Q: What is the target?

A: It is diphthamide biosynthesis protein 3, a small, acidic eukaryotic protein. The site combines an exposed strand and neighbouring turns near its N-terminus with its glutamate-rich C-terminal end.

Q: The binder is a nanobody, and these are the sequences.

Target: MSFYDEIEIEDMIFDADQGILTYPCPCGDKFQIALDDLKDGEEVAVCPSCSLMIKVIFDPEDLEQFEES

Starting binder: QVQLVESGGGLVQAGDSLRLSCAASGRISSAKAMGWFRQALGKEREFVAVIIGALGRTYYTDSVKGRFTISRDNAKNTVYLQMNSLKPEDTAVYYCARANDIILRRLPEPELYGYWGQGTQVTVSS

Predicted starting complex, target first:
């Protein structure tokens, strides 16, 4: 799989209300991935407008930073 | 347009406690990062604490862990900083700040925060 970039999860924008992580796309839209998808082992955030993909770099314990209690 | 107003500063003795308040004109609910920074005379503004998300996850600079507690009251639209076991090195102007984006690596960075209060002076005498 060919990625546009690989982005560390700590550099992504977290929307706590929607439970999603985003990152700016060169097309002007945003790469997106749901926190729940990351918990399920998904690591690819896709831009809905241009279909570019980034790989989200994280260790599983990093997801605890986003956990709801 | 968000406006932030700090209160609760003052002159105290080492070992005392003090609670700072930050009243916001806009909603401070779970979608935003609300934090405290401080600036001692002749130093750069430094990160103290931040509260983020619906569940109120918190982060602190190492020198205040175990002594300071950030909290919020969404009904009063207010963020608090409870400061216990105060030391002379805690003397500073304390600023409340708000960011519209949560980027974990950048939470300690003043540049992430787009809205700032005017500050409240905390002076801790030995």
């Amino acid at each position: 799989m060919s990625f546009y970039d690989e982005i560390e999860i700590e550099d992504m924008i977290f929307d706590a209300d929607q439970g999603i992580l985003t990152y700016p796309c060169p097309c002007g839209d945003k790469f997106q991935i749901a926190l729940d998808d990351l918990k399920d082992g998904e690591e690819v955030a896709v831009c809905p407008s241009c279909s570019l993909m980034i790989k989200v770099i994280f260790d599983p314990e990093d997801l605890e930073q986003f956990e709801e209690s | 347009q968000v406006q932030l107003v700090e209160s609760g500063g003052g002159l105290v003795q080492a070992g005392d406690s003090l609670r700072l308040s930050c009243a916001a004109s806009g909603r401070i609910s779970s979608a935003k990062a609300m934090g405290w920074f401080r600036q001692a005379l002749g130093k750069e503004r430094e990160f103290v604490a931040v509260i983020i998300g619906a569940l109120g996850r918190t982060y602190y600079t190492d020198s205040v862990k175990g002594r300071f507690t950030i909290s919020r009251d969404n009904a009063k639209n207010t963020v608090y900083l409870q400061m216990n076991s105060l030391k002379p090195e805690d003397t500073a102007v304390y600023y409340c700040a708000r960011a519209n984006d949560i980027i974990l690596r950048r939470l300690p960075e003043p540049e992430l925060y787009g809205y700032w209060g005017q500050g409240t002076q905390v002076t801790v005498s030995s």

How do they meet?

A: All structures and binding outcomes here are computed predictions, not laboratory measurements. Numbering runs sequentially along each chain, without an antibody scheme. The binder's CDR3 loop, from Asp101 to Arg105, lies along target Glu10 to Phe14, while its CDR2 loop meets target Glu64, Gln65 and Glu68. This design is the current lead until a variant outranks it.

Q: Does changing the binder's arginine 105 to lysine tighten its hold on the target?

A: Seemingly not; its predicted grip loosens. Arg105 forms salt bridges with target Glu8, Glu10 and Asp11, plus a backbone hydrogen bond with Glu10. With lysine, no reliable placement emerges. The charge survives, so arginine's broad guanidinium group probably matters for engaging several carboxylates at once.

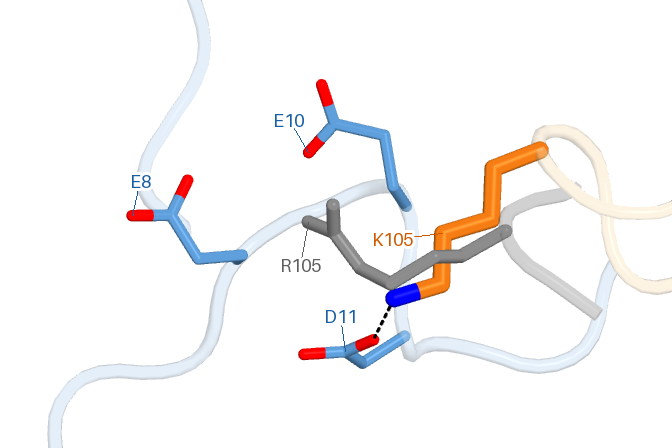
Arginine 105 to lysine beside target Glu8, Glu10 and Asp11, with the old side chain gray, the new one orange and target residues blue. The close-ups each come from a single predicted structure, whose polar contacts are dashed; the description keeps to bonds found in a majority of the models.

Q: Pick the word for binding after tyrosine 59 to arginine: stronger or weaker?

A: Neither; it is predicted to be about equal. In CDR2, Tyr59 grazes target Gln65, whereas arginine hydrogen-bonds to it, and binder Leu55 gains contact with target Glu67. An exposed hydrogen bond may gain little over bonding to water. The current lead stays.

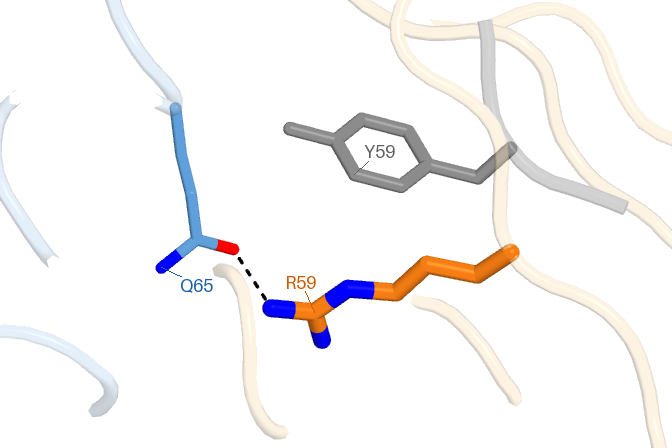
Tyrosine 59 to arginine beside target Gln65.

Q: How would you describe the impact of leucine 55 to lysine with isoleucine 103 to valine?

A: Positive for predicted binding, and this becomes the current lead. Leu55 rests against target Glu68, while Lys55 has no lasting partner here, though its charge may suit the acidic surroundings. The smaller Val103 keeps isoleucine's contacts with target Asp11 and Ile13. Binder Tyr59 gains a hydrogen bond to target Gln65, and binder Arg105 loses its bridge to target Glu10. Neither change can be credited alone.

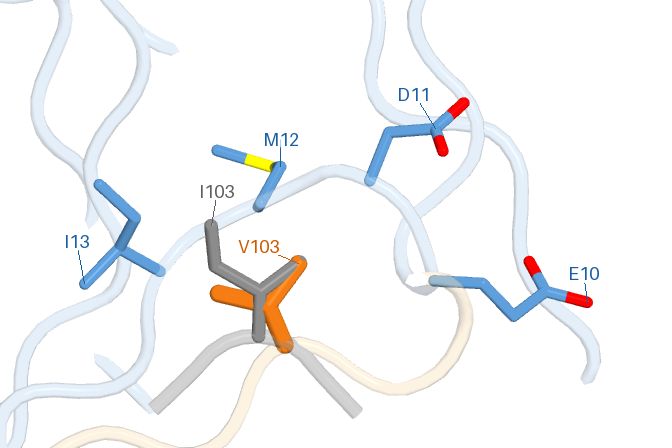
Isoleucine 103 to valine beside target Glu10, Asp11, Met12 and Ile13.

Q: Explain what leucine 104 to lysine does to binding.

A: It is predicted to impair binding severely. Leu104, in CDR3, lies against target Glu10 and Gln65 and pairs its backbone with Glu10. The lysine variant has no dependable binding position. Even on an acidic target, this spot appears to want a nonpolar side chain.

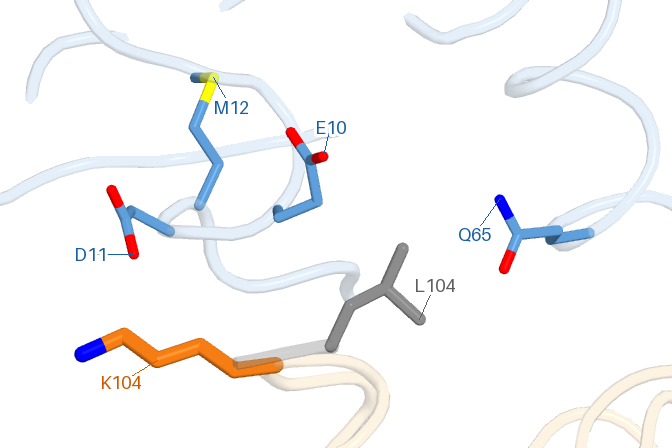
Leucine 104 to lysine, laid onto the earlier design's pose, near target Glu10, Asp11, Met12 and Gln65.

Q: Is isoleucine 52 to leucine, with aspartate 101 to leucine, likely to harm binding?

A: No, the pair is predicted to help, and it becomes the current lead. Position 52 only brushes target Gln65 either way. Asp101 touches target Ile13, while Leu101 reaches both Ile13 and Asp15. Removing a negative charge near Asp15 and offering Ile13 a greasy neighbour could help, though the changes are not separated. In CDR1, Ser30 gains a hydrogen bond to the target's Ser69 backbone, and Lys32 meets target Ala16. Binder Ala54 shifts from target Glu68 to Glu67.

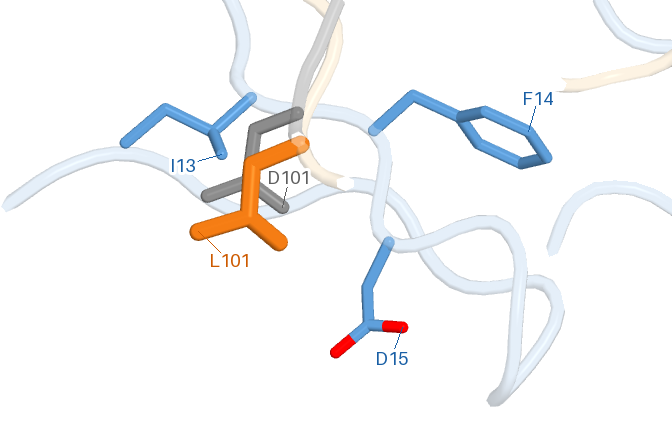
Aspartate 101 to leucine beside target Ile13, Phe14 and Asp15.

Q: Might serine 30 to glutamine, with leucine 104 to aspartate, make this a weaker binder?

A: Yes, far weaker by prediction, with no trustworthy arrangement of the complex. Ser30 hydrogen-bonds to the backbone of target Glu67 and Ser69, a fit that longer glutamine may not reproduce. Leu104 nestles against target Glu10, Gln65 and Phe66, where aspartate would put a charge beside a carboxylate and an aromatic ring. That fits the lysine result at 104, but either change could contribute.

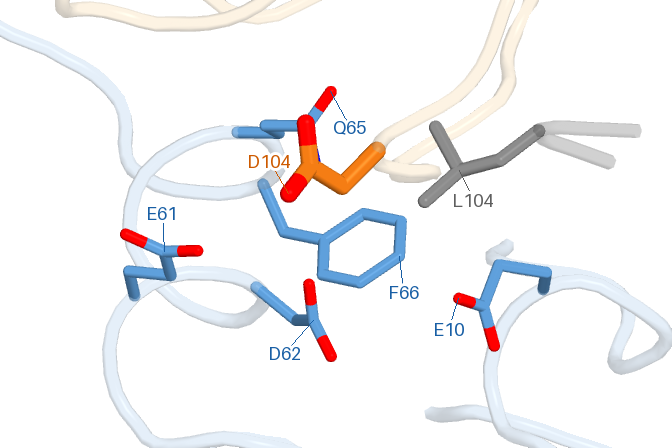
Leucine 104 to aspartate, laid onto the earlier design's pose, near target Glu10, Glu61, Asp62, Gln65 and Phe66.

Q: Does the glutamate 111 to aspartate variant hold on more tightly?

A: Seemingly not; its computed grip stays similar. Neither side chain at this CDR3 position keeps contact with the target, and the charge is preserved. Glu111 stays.

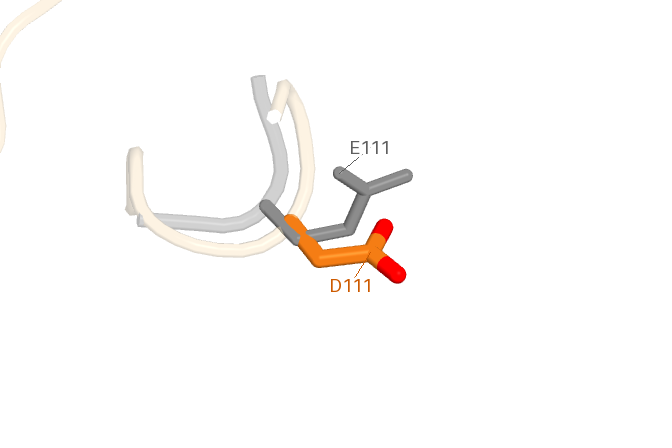
Glutamate 111 to aspartate, with no target residue close enough to draw.

Q: Stronger or weaker for arginine 57 to serine?

A: Stronger, the prediction says, and this becomes the current lead. In the starting design, Arg57 of CDR2 hydrogen-bonds to the backbone of target Glu64 and Gln65, but by this stage it only skims Gln65. Serine does the same, so the contacts do not explain the gain.

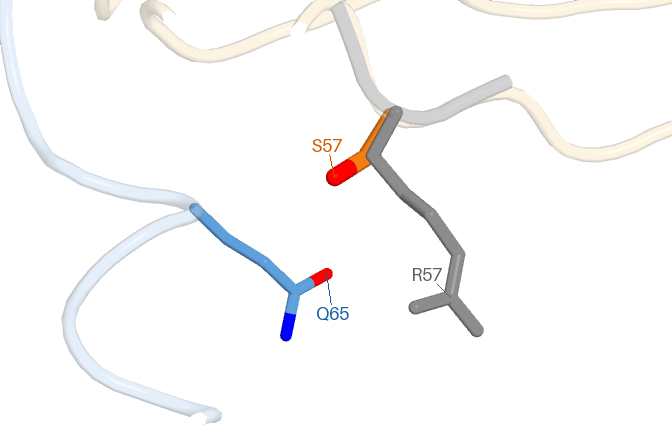
Arginine 57 to serine beside target Gln65.

Q: What is the impact of alanine 31 to methionine with arginine 105 to tyrosine?

A: Strongly negative, most likely, as the prediction cannot place the binder with any certainty. Ala31, in CDR1, sits against target Glu68, where methionine may be too bulky. Tyrosine cannot replace the salt bridges from Arg105 to target Glu8 and Asp11. Both are plausible causes.

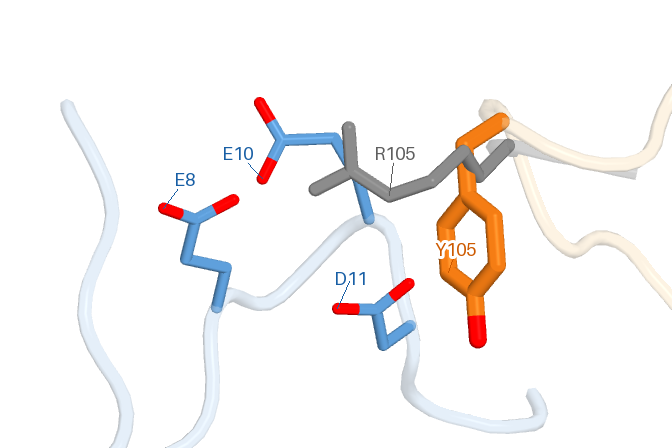
Arginine 105 to tyrosine, laid onto the earlier design's pose, near target Glu8, Glu10 and Asp11.

Q: What does glutamate 111 to aspartate do now that the current lead carries Ser57?

A: It leaves predicted binding essentially unchanged. Both residues again lack a stable target partner, so the current lead stays.

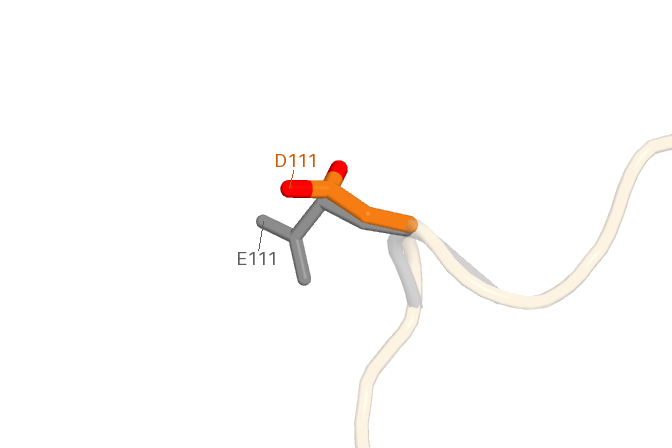
Glutamate 111 to aspartate, with no target residue within drawing range.

Q: Is lysine 32 to histidine, with glutamate 111 to aspartate, likely to be harmful?

A: Yes, it is predicted to harm binding. Lys32 lies against target Ala16 and forms a salt bridge with Asp17. Histidine, shorter and mostly uncharged, offers only a hydrogen bond to Asp17. Asp111 still has no partner and is neutral alone, which points to position 32.

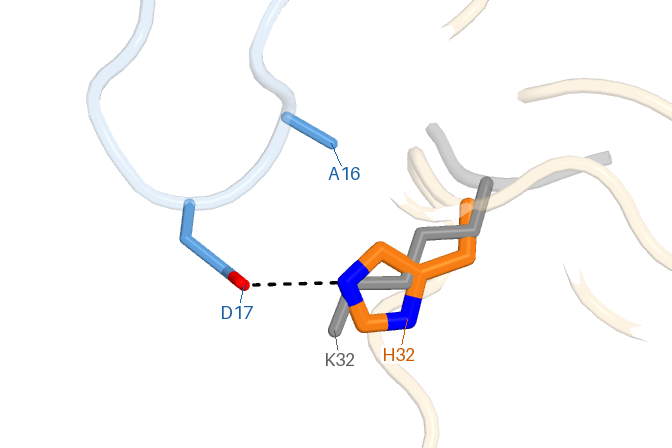
Lysine 32 to histidine beside target Ala16 and Asp17.

Q: Would lysine 32 to histidine, with glycine 53 to histidine, make a weaker binder?

A: Yes, a much weaker one in the prediction. His32 scarcely reaches target Ala16 and Asp17, giving up the salt bridge. Gly53, in CDR2, lightly touches target Glu64, Gln65 and Glu67, while His53 holds no contact. Binder Ser29, Ser30 and Ala54 lose hydrogen bonds to target Glu68, Ser69 and Glu67 respectively, although Ala54 picks up Phe66. The drop exceeds that of the previous His32 variant, suggesting that a ring at 53 displaces the target's tail.

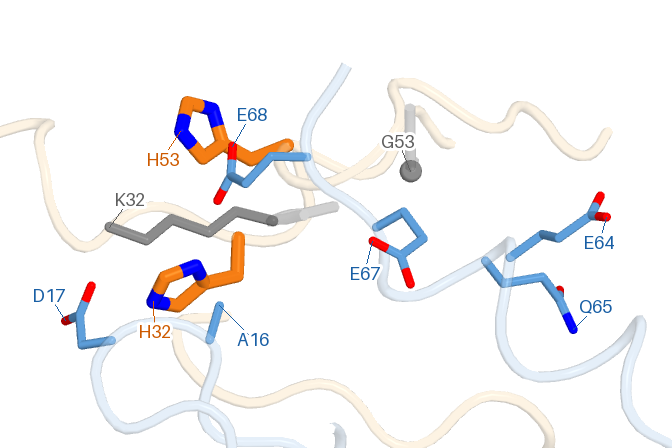
Lysine 32 to histidine and glycine 53 to histidine near target Ala16, Asp17, Glu64, Gln65, Glu67 and Glu68.

Q: Does glycine 53 to histidine, with tyrosine 59 to tryptophan, give a tighter hold?

A: Seemingly not; the predicted grip loosens sharply, and the binder's position becomes uncertain. Histidine again adds bulk where glycine lies close to the target's tail, and tryptophan removes the hydroxyl available for Tyr59's hydrogen bond to target Gln65. His53 is a suspect, but it is never tested alone.

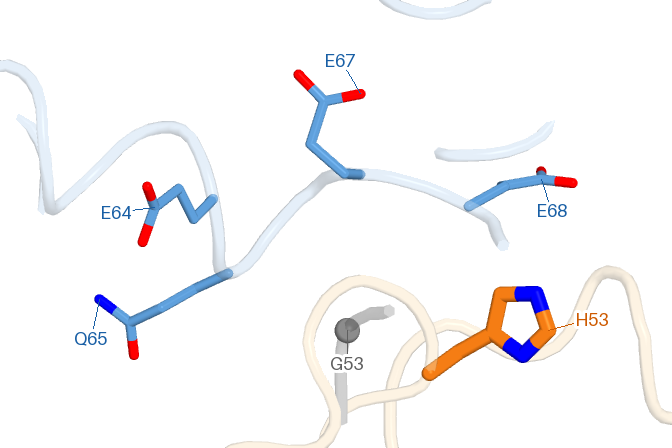
Glycine 53 to histidine, laid onto the earlier design's pose, near target Glu64, Gln65, Glu67 and Glu68.

Q: Stronger or weaker for lysine 32 to arginine with glycine 114 to serine?

A: Weaker, as modelled. Arginine keeps lysine's contact with target Ala16 and its salt bridge to Asp17, while position 114, in CDR3, has no regular target contact either way. The contacts leave this loss unexplained, and either change could be responsible.

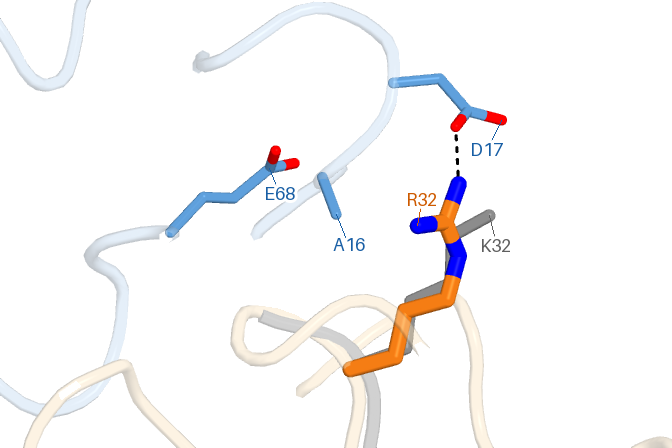
Lysine 32 to arginine near target Ala16, Asp17 and Glu68.

Q: How would you describe the impact of lysine 32 to asparagine with arginine 105 to phenylalanine?

A: Very negative for expected binding, with no credible docked arrangement. Both changes remove a positive charge, one paired with target Asp17 and the other with target Glu8 and Asp11. Losing salt bridges in two separate places is the likely cost.

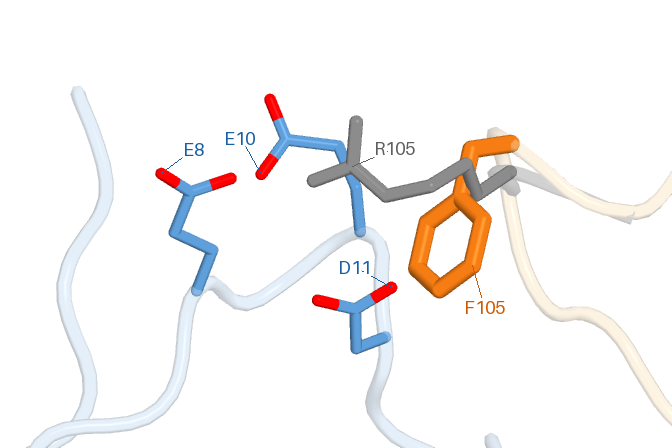
Arginine 105 to phenylalanine, laid onto the earlier design's pose, near target Glu8, Glu10 and Asp11.

Q: Explain what alanine 31 to serine, with arginine 105 to lysine, does to binding.

A: It greatly impairs predicted binding, leaving the complex poorly defined. Serine adds a hydroxyl where Ala31 meets target Glu68, and lysine replaces the guanidinium that bridges target Glu8 and Asp11. Lys105 alone sets back the starting design, so it probably contributes here, while serine's share is unknown.

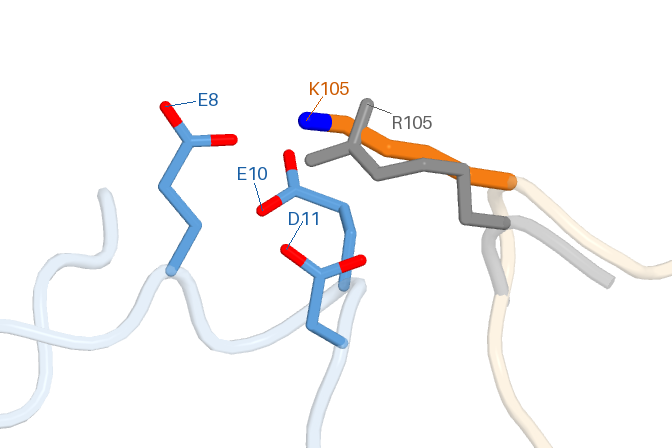
Arginine 105 to lysine, laid onto the earlier design's pose, near target Glu8, Glu10 and Asp11.

Q: Which design is best overall?

A: The one carrying Leu52, Lys55, Ser57, Leu101 and Val103. It is predicted to bind far better than the start, though its interface is modelled with only moderate confidence.

Final binder: QVQLVESGGGLVQAGDSLRLSCAASGRISSAKAMGWFRQALGKEREFVAVILGAKGSTYYTDSVKGRFTISRDNAKNTVYLQMNSLKPEDTAVYYCARANLIVLRRLPEPELYGYWGQGTQVTVSS

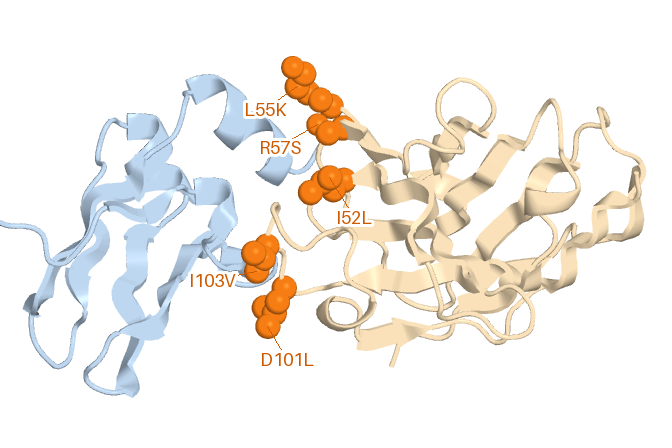
The whole final complex, with the target pale blue, the binder pale orange and side chains that differ from the start as orange spheres.

Q: What does this target want from a binder?

A: The predictions favor a CDR3 that pairs its backbone with the target, Ile102 with target Phe14 and Leu104 with target Glu10. Its side chains are nonpolar from 101 to 104: Leu101 by target Asp15, Val103 on Asp11 and Ile13, and Leu104 against Glu10, Gln65 and Phe66.

They also favor well-placed positive charges: binder Arg105 for target Glu8 and Asp11, and Lys32 for target Asp17. In the final model, binder Arg27 and Lys55 also bridge to target Glu68 and Glu64 respectively. Small binder residues, Ser29, Ser30, Ala31, Gly53 and Ala54, line the target's tail, while Tyr59 hydrogen-bonds to target Gln65.

The predictions argue against either charge at 104 and against replacing Arg105, even with lysine. With less certainty, because the changes come in pairs, they also discourage replacing Lys32 or adding bulk at 30, 31 and 53.